# Fitting a minibinder to a SnoaL-like protein

The surface covered by this binder included a long loop, parts of neighbouring strands and one side of a helix, mixing hydrophobic side chains with charged ones. It belonged to a SnoaL-like domain-containing protein from Actinomycetes.

Target sequence: MQPTMVSGVPADYLHAINAGDLDAAVACFADDGYVNDARREFLGTAAVRRWIAKEMVGDHVRIDVREVLEHHGDLIIRGAYDGTFDKTNLPAELILTSYVSVRDEKIVSLVIIFTQPADY

Starting minibinder, 63 residues: KQTPEEVYKNLKENPGGFSFPELDYLYELYEEQSKSLEENDPRYILLKKIQELIEIITKIYFP

A model of the two together, with the target as the first chain:
């Protein structure tokens, strides 16, 4: 069983989101940091800040880490997302997969998607 | 849990009542469900109409 803990700047980001700390969360990203949230793209500090403010901190998002895979400093994080957003049409637990790329102790890319196992 | 028919009705009547996590989850769920249906199946057609409406609503409420 893998540890469920994350370290470094990805951990700082998760902590900032869970604390509702917008400035700390934005500070985790490079100036040209990129977010892809289920095919919605946000590039650069201003766009990333707007997304975090509205849809993460603004929705009081809490992320409970369930699984972490690491490959050469890049992370795949599966977490249970909760918040004040409407959940009428959501499953009991919303598990989303985050792909996090870090360079020079900053997040350069964060991709968040709902994943399903492939049929092979 | 709502049926696709109920989702479609609610998206048309109260689009602002859906959160982005719901919109994305339903989009992905219906994408997966549609893979096992033929394109002329009424169920396939409904799922694709819902996905199109989700895209429109997302652009309005979560630009």

All structures and outcomes here were computed, and none was tested by experiment. A script chose the mutations, each time altering the best binder so far, called the current lead.

## Design 1: Phe20→Ser and Asp24→Gly

With Phe20→Ser and Asp24→Gly, predicted affinity improved, and this design became the current lead. Phe20 had rested against target Ala38 and Arg40, whereas serine hydrogen-bonded to target Arg40 and Glu55. Asp24 had also met Ala38, while glycine only grazed target Phe114. Elsewhere, binder Gln2 gained hydrogen bonds to target Asn89. A hydroxyl plausibly suited the charged patch better than a ring, but neither mutation was tested alone.

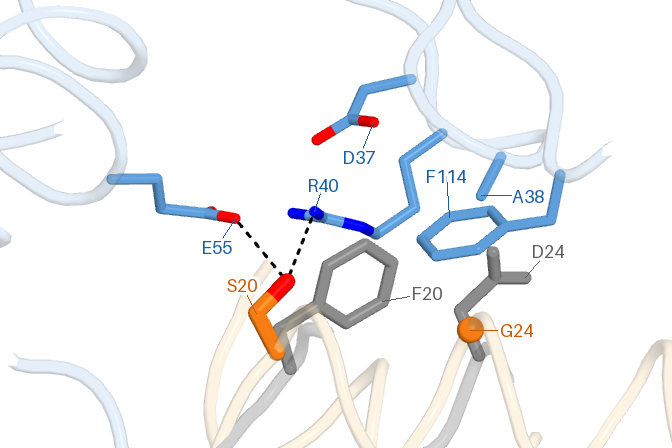
Phe20→Ser and Asp24→Gly near target Ala38, Arg40, Glu55 and Phe114, with old side chains gray, new ones orange and target residues blue. The close-ups each come from a single predicted structure, whose polar contacts are dashed; the discussion ignores those that don't recur across predictions.

## Design 2: Glu28→His

Modelled engagement of the target by the Glu28→His variant was about the same, so the lead stood. Histidine gave up the salt bridge to target Arg39 but kept the contact with target Phe114. The salt bridge was apparently dispensable, at least with histidine in its place.

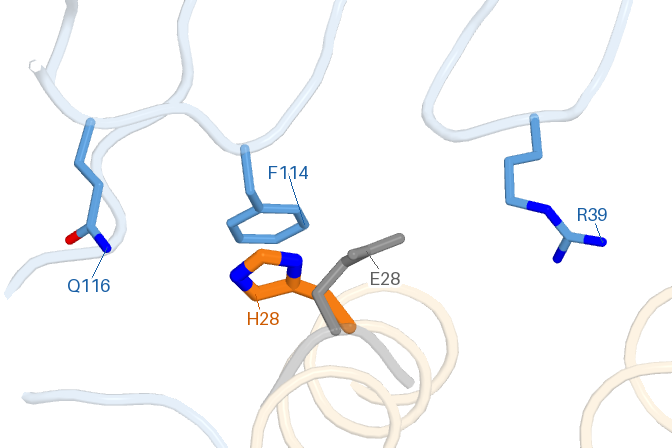
Glu28→His beside target Arg39, Phe114 and Gln116.

## Design 3: Gln2→Leu and Glu22→Tyr

Introduced into the current lead, Gln2→Leu and Glu22→Tyr produced a large loss in predicted binding and were dropped. No reliable bound arrangement emerged. Both original side chains had hydrogen-bonded to target Asn89, and Glu22 also to the backbone of target Thr88 and Asn89. Leucine has no polar group and tyrosine is far bulkier than glutamate, so either could have disrupted this network.

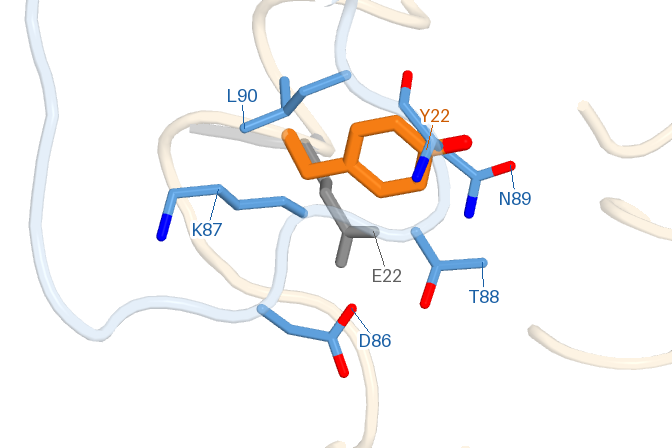
Glu22→Tyr, overlaid on the earlier design's pose, with target Asp86 through Leu90.

## Design 4: Lys1→Met

Per the model, Lys1→Met probably boosted affinity, and it was carried forward in a new lead. Lysine had only skimmed the target loop from Thr88 to Pro91. Methionine settled against target Asn89 and Leu90, and its backbone hydrogen-bonded to that of Thr88. An uncharged, greasy side chain may have helped the binder's first residue lie against the loop.

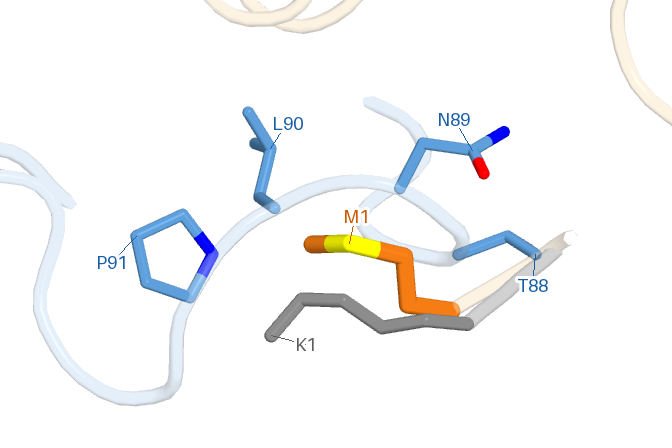
Lys1→Met next to target Thr88, Asn89, Leu90 and Pro91.

## Design 5: Pro21→Met and Phe62→Tyr

After Pro21→Met and Phe62→Tyr, computed affinity held roughly level, and the lead was retained. Methionine kept proline's contacts with target Phe85 and Leu90 and reached on to Leu94 and Phe114. Tyrosine, like Phe62, lay against target Lys54 and Glu55, with a backbone hydrogen bond to Arg40. Binder Ser20 lost its bond to target Arg40, perhaps offsetting the extra hydrophobic contact.

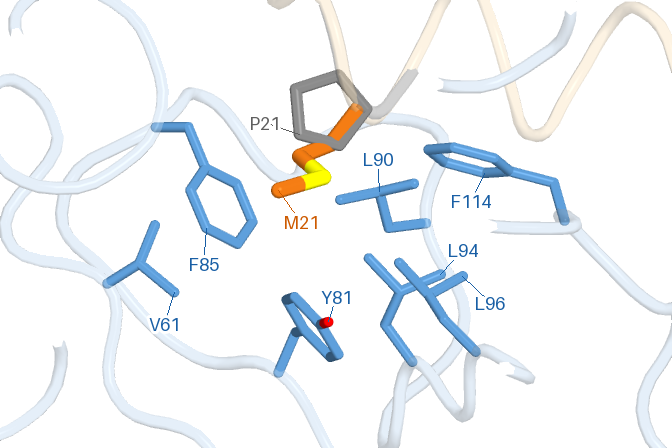
Pro21→Met among target Phe85, Leu90, Leu94 and Phe114.

## Design 6: Glu22→Lys and Phe62→Leu

Predicted engagement by the variant carrying Glu22→Lys and Phe62→Leu waned sharply, and it was discarded. The model could not place it with confidence. Glu22 had sat near target Asp86, a like charge, so a positive residue might have seemed attractive. But lysine's side chain cannot accept hydrogen bonds as glutamate's does. Leucine also removed the ring beside target Lys54 and Glu55, leaving the cause uncertain.

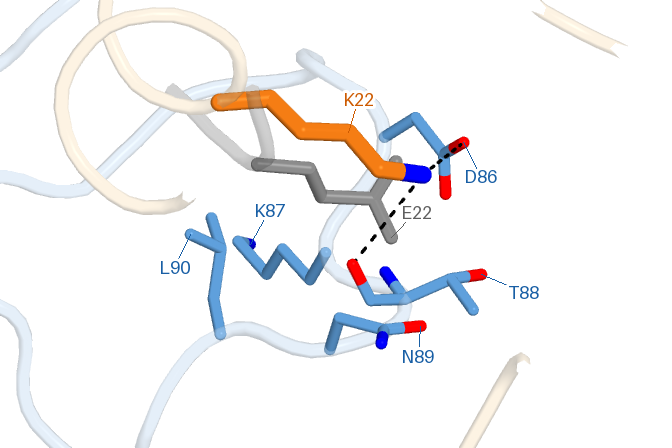
Glu22→Lys beside target Asp86, Lys87, Thr88, Asn89 and Leu90.

## Design 7: Ser19→Ile

Placed in the current lead, Ser19→Ile caused a steep fall in expected binding and was not kept. Serine had nestled against target Phe85 and Asp86, hydrogen-bonding to the Asp86 backbone. The isoleucine variant had no dependable docked structure. Its branched side chain cannot make that bond and may have crowded the loop.

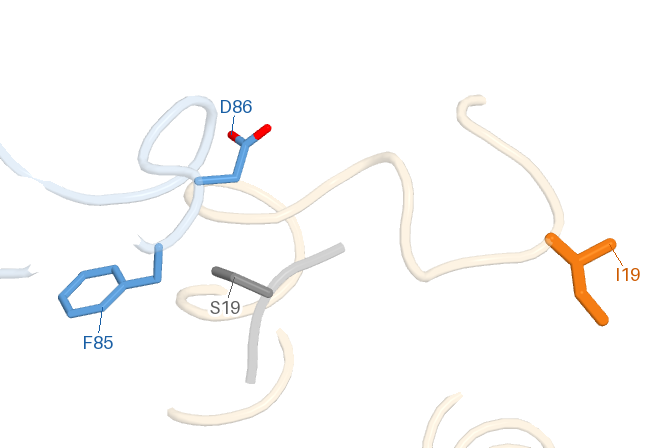
Ser19→Ile, superimposed on the earlier design's pose, near target Phe85 and Asp86.

## Design 8: Glu22→Leu and Phe62→Ile

According to the model, Glu22→Leu with Phe62→Ile probably lowered affinity greatly, so the lead stayed. The binder's position became uncertain. Leucine removed the like charge near target Asp86, but also the group that bonded to Thr88 and Asn89. Isoleucine took away the aromatic contact with target Lys54 and Glu55. Either change could have contributed.

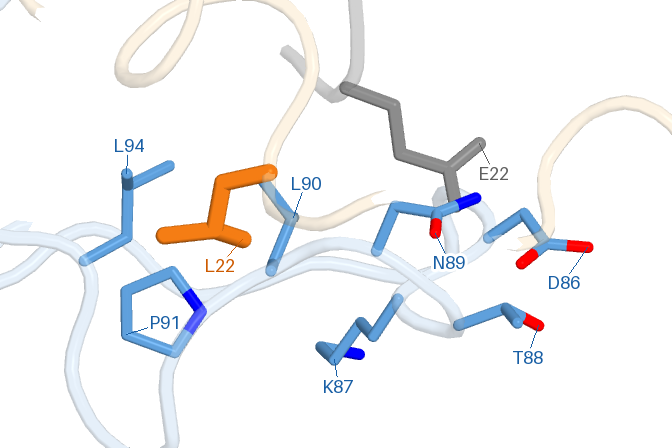
Glu22→Leu, set on the earlier design's pose, with target Asp86 through Pro91 and Leu94.

## Design 9: Glu22→Asp

With Glu22→Asp alone, predicted affinity worsened drastically, and the mutation was rejected. No credible complex was found. Aspartate keeps the charge but is one methylene shorter, which suggested that the carboxylate needed glutamate's full reach to meet the backbone of target Thr88 and Asn89. A change at position 22 was thus enough by itself for a loss as large as those of the earlier pairs.

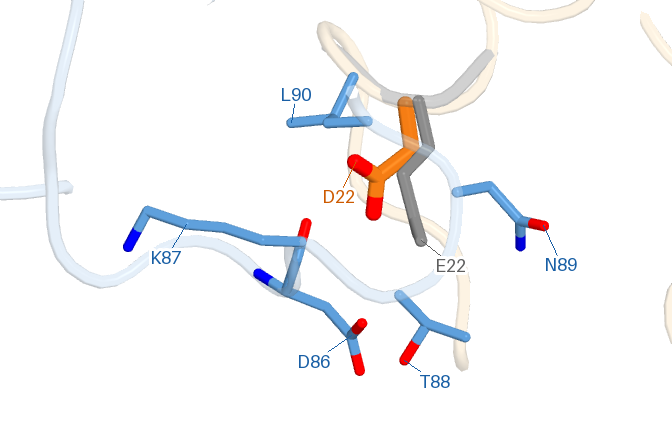
Glu22→Asp, overlaid on the earlier design's pose, beside target Asp86 through Leu90.

## Design 10: Ser19→Asn

Modelled engagement by the Ser19→Asn variant weakened, leaving the lead in place. Asparagine still touched target Phe85 and bonded to the Asp86 backbone, but no longer nestled against Asp86. Binder Glu22 also lost its contact with target Asp86 and its bond to the Thr88 backbone. Together with the isoleucine result, this suggested that position 19 needed to be small as well as polar.

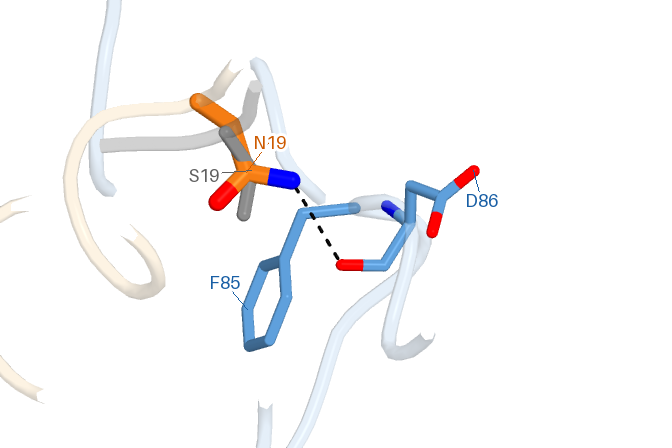
Ser19→Asn against target Phe85 and Asp86.

## Design 11: Leu26→Lys and Glu28→Lys

Added to the current lead, Leu26→Lys and Glu28→Lys brought a large loss in computed binding and were set aside. The variant could not be docked convincingly. Leu26 had leaned on target Asn89, and Glu28 had paired with target Arg39. Since histidine had been tolerated at 28, losing that pairing seemed an insufficient explanation. Repulsion from Arg39, the missing leucine, or both may have mattered.

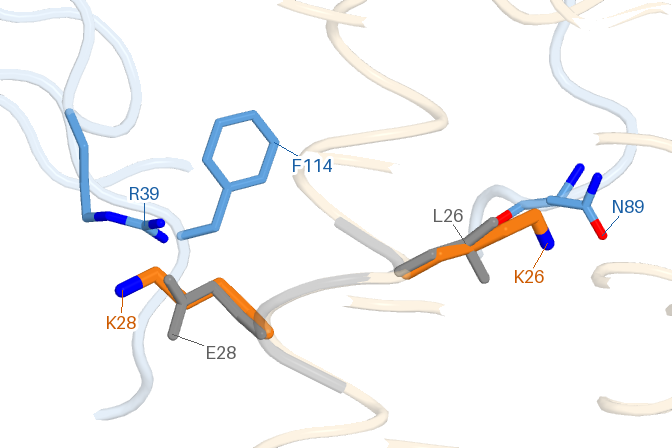
Leu26→Lys and Glu28→Lys, placed on the earlier design's pose, near target Arg39, Asn89 and Phe114.

## Design 12: Gly24→Trp

The model indicated that Gly24→Trp probably cut affinity severely, and glycine stayed. Where glycine had just brushed target Phe114, tryptophan pressed against target Ala38, Arg39 and Arg40. These added contacts did not explain the loss. One possibility was that the large ring kept the binder's second helix from seating properly.

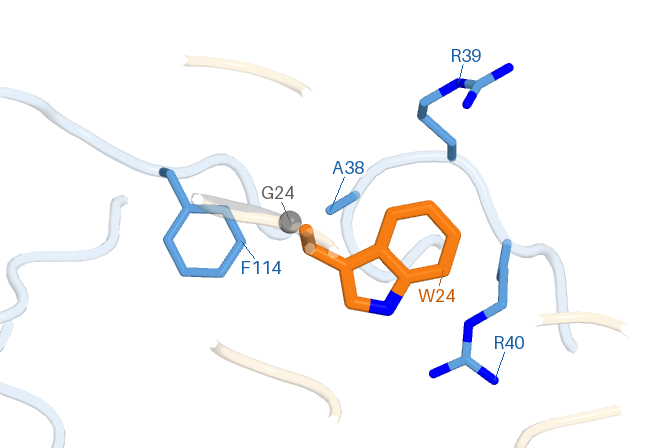
Gly24→Trp with target Ala38, Arg39, Arg40 and Phe114.

## Design 13: Pro21→Phe

With Pro21→Phe, predicted affinity was essentially maintained, and the lead did not change. The ring kept contact with target Phe85, left Leu90, and reached Asp59, Val61, Leu94, Leu96 and Phe114. As in the methionine variant, binder Ser20 lost its bond to target Arg40. This mostly hydrophobic pocket seemed to accept larger residues without rewarding them.

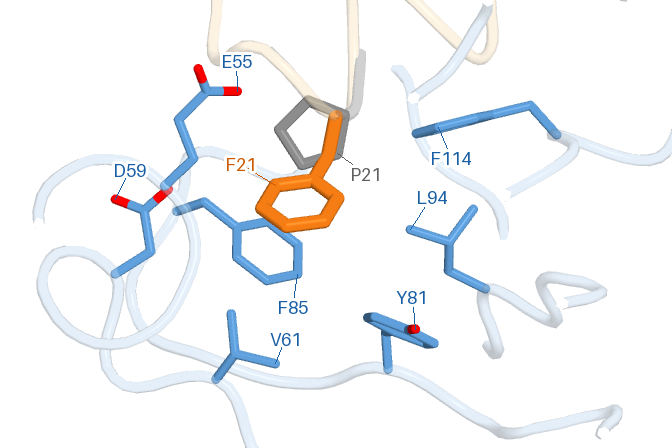
Pro21→Phe among target Asp59, Val61, Phe85, Leu94 and Phe114.

## Design 14: Phe62→Met

Computed engagement by the Phe62→Met variant declined, so phenylalanine remained. Methionine touched target Arg40 but lost both the backbone hydrogen bond to it and the contacts with target Lys54 and Glu55. Tyrosine had preserved all of these, suggesting that an aromatic ring held this end of the binder in place.

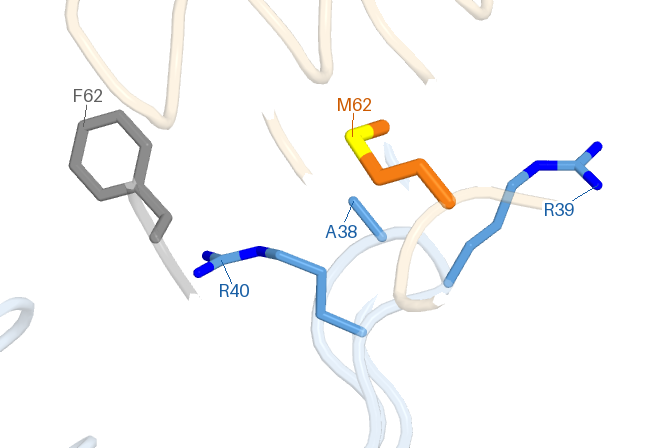
Phe62→Met, with the old binder overlaid on the new pose, near target Ala38, Arg39 and Arg40.

## Design 15: Tyr25→Phe and Glu28→Ser

Built into the current lead, Tyr25→Phe and Glu28→Ser reduced predicted binding and were not adopted. Phenylalanine kept tyrosine's contacts with target Leu90, Pro91 and Phe114. Serine stayed against Phe114 and traded the salt bridge with target Arg39 for a hydrogen bond to the Phe114 backbone, while binder Leu29 gained contact with target Gln116. The contacts offered no clear explanation, and the two effects could not be separated.

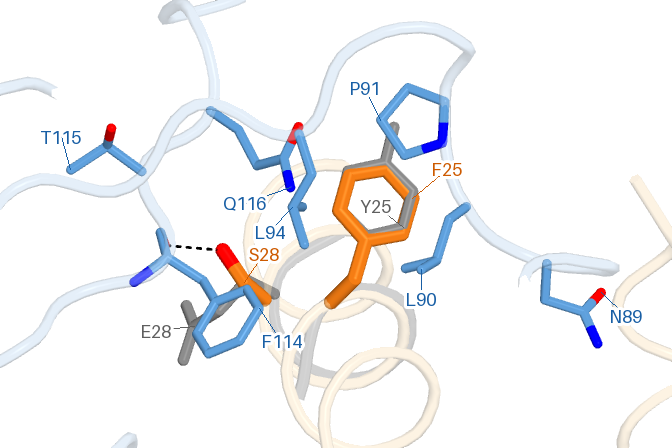
Tyr25→Phe and Glu28→Ser near target Leu90, Pro91, Phe114 and Gln116.

## Design 16: Glu22→Gln and Phe62→Ile

By the model's estimate, Glu22→Gln with Phe62→Ile probably weakened affinity greatly, and neither was kept. Glutamine still bonded to the target Thr88 backbone, but lost glutamate's bonds to Asn89 and its contact with Leu90. Isoleucine gave up the contacts of Phe62 and merely grazed target Phe42. Binder Tyr61 also lost its backbone bond to target Lys54, and binder Met1 slipped off target Leu90. Both anchoring regions appeared to have loosened.

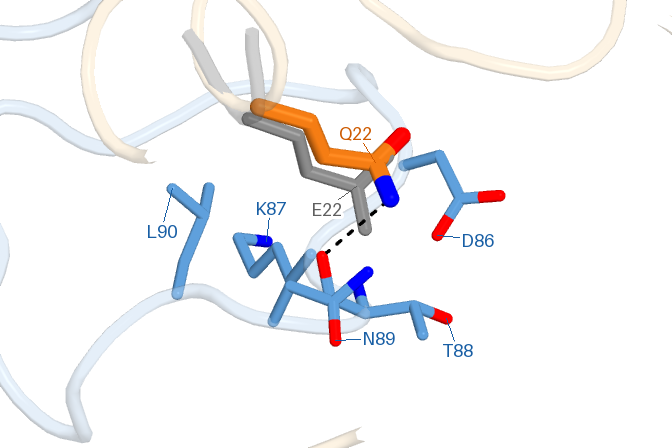
Glu22→Gln beside target Asp86 through Leu90.

## What this target wants from a binder

The best overall was design 4, carrying Lys1→Met, Phe20→Ser and Asp24→Gly. It was predicted to bind far better than the starting binder, with a confidently modelled interface.

Final sequence: MQTPEEVYKNLKENPGGFSSPELGYLYELYEEQSKSLEENDPRYILLKKIQELIEIITKIYFP

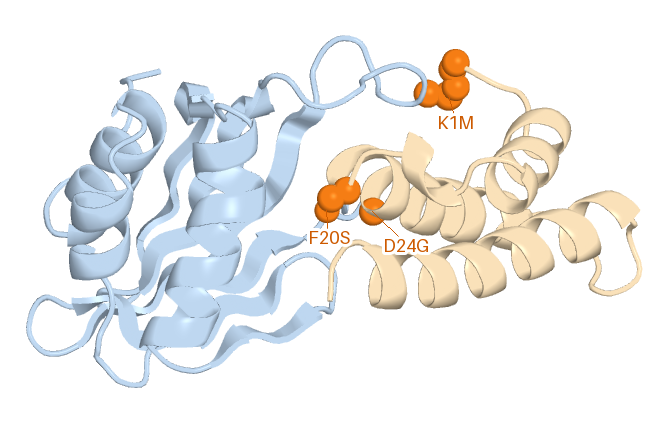
The final complex, with the target pale blue, the binder pale orange and side chains that differ from the start as orange spheres.

The predictions favored a close polar fit to the target loop from Phe85 to Pro91. That meant a small hydrogen-bonding serine at binder position 19 and a full-length glutamate at 22, despite the nearby target Asp86. Methionine was preferred to lysine at position 1, and binder Gln2 and Leu26 supported the same loop, though neither was varied alone.

Across the rest of the interface, they favored serine at 20 paired with glycine at 24, and an aromatic residue at 62 against target Lys54 and Glu55. Binder Pro21 and Tyr25 covered the hydrophobic patch around target Leu90. Larger hydrophobic residues at 21 and histidine at 28 were tolerated without gain.

The predictions argued against replacing Glu22, enlarging positions 19 or 24, removing the ring at 62, or putting lysines at both 26 and 28. Preserving the hydrogen bonds to the loop appeared to matter more than adding contact surface.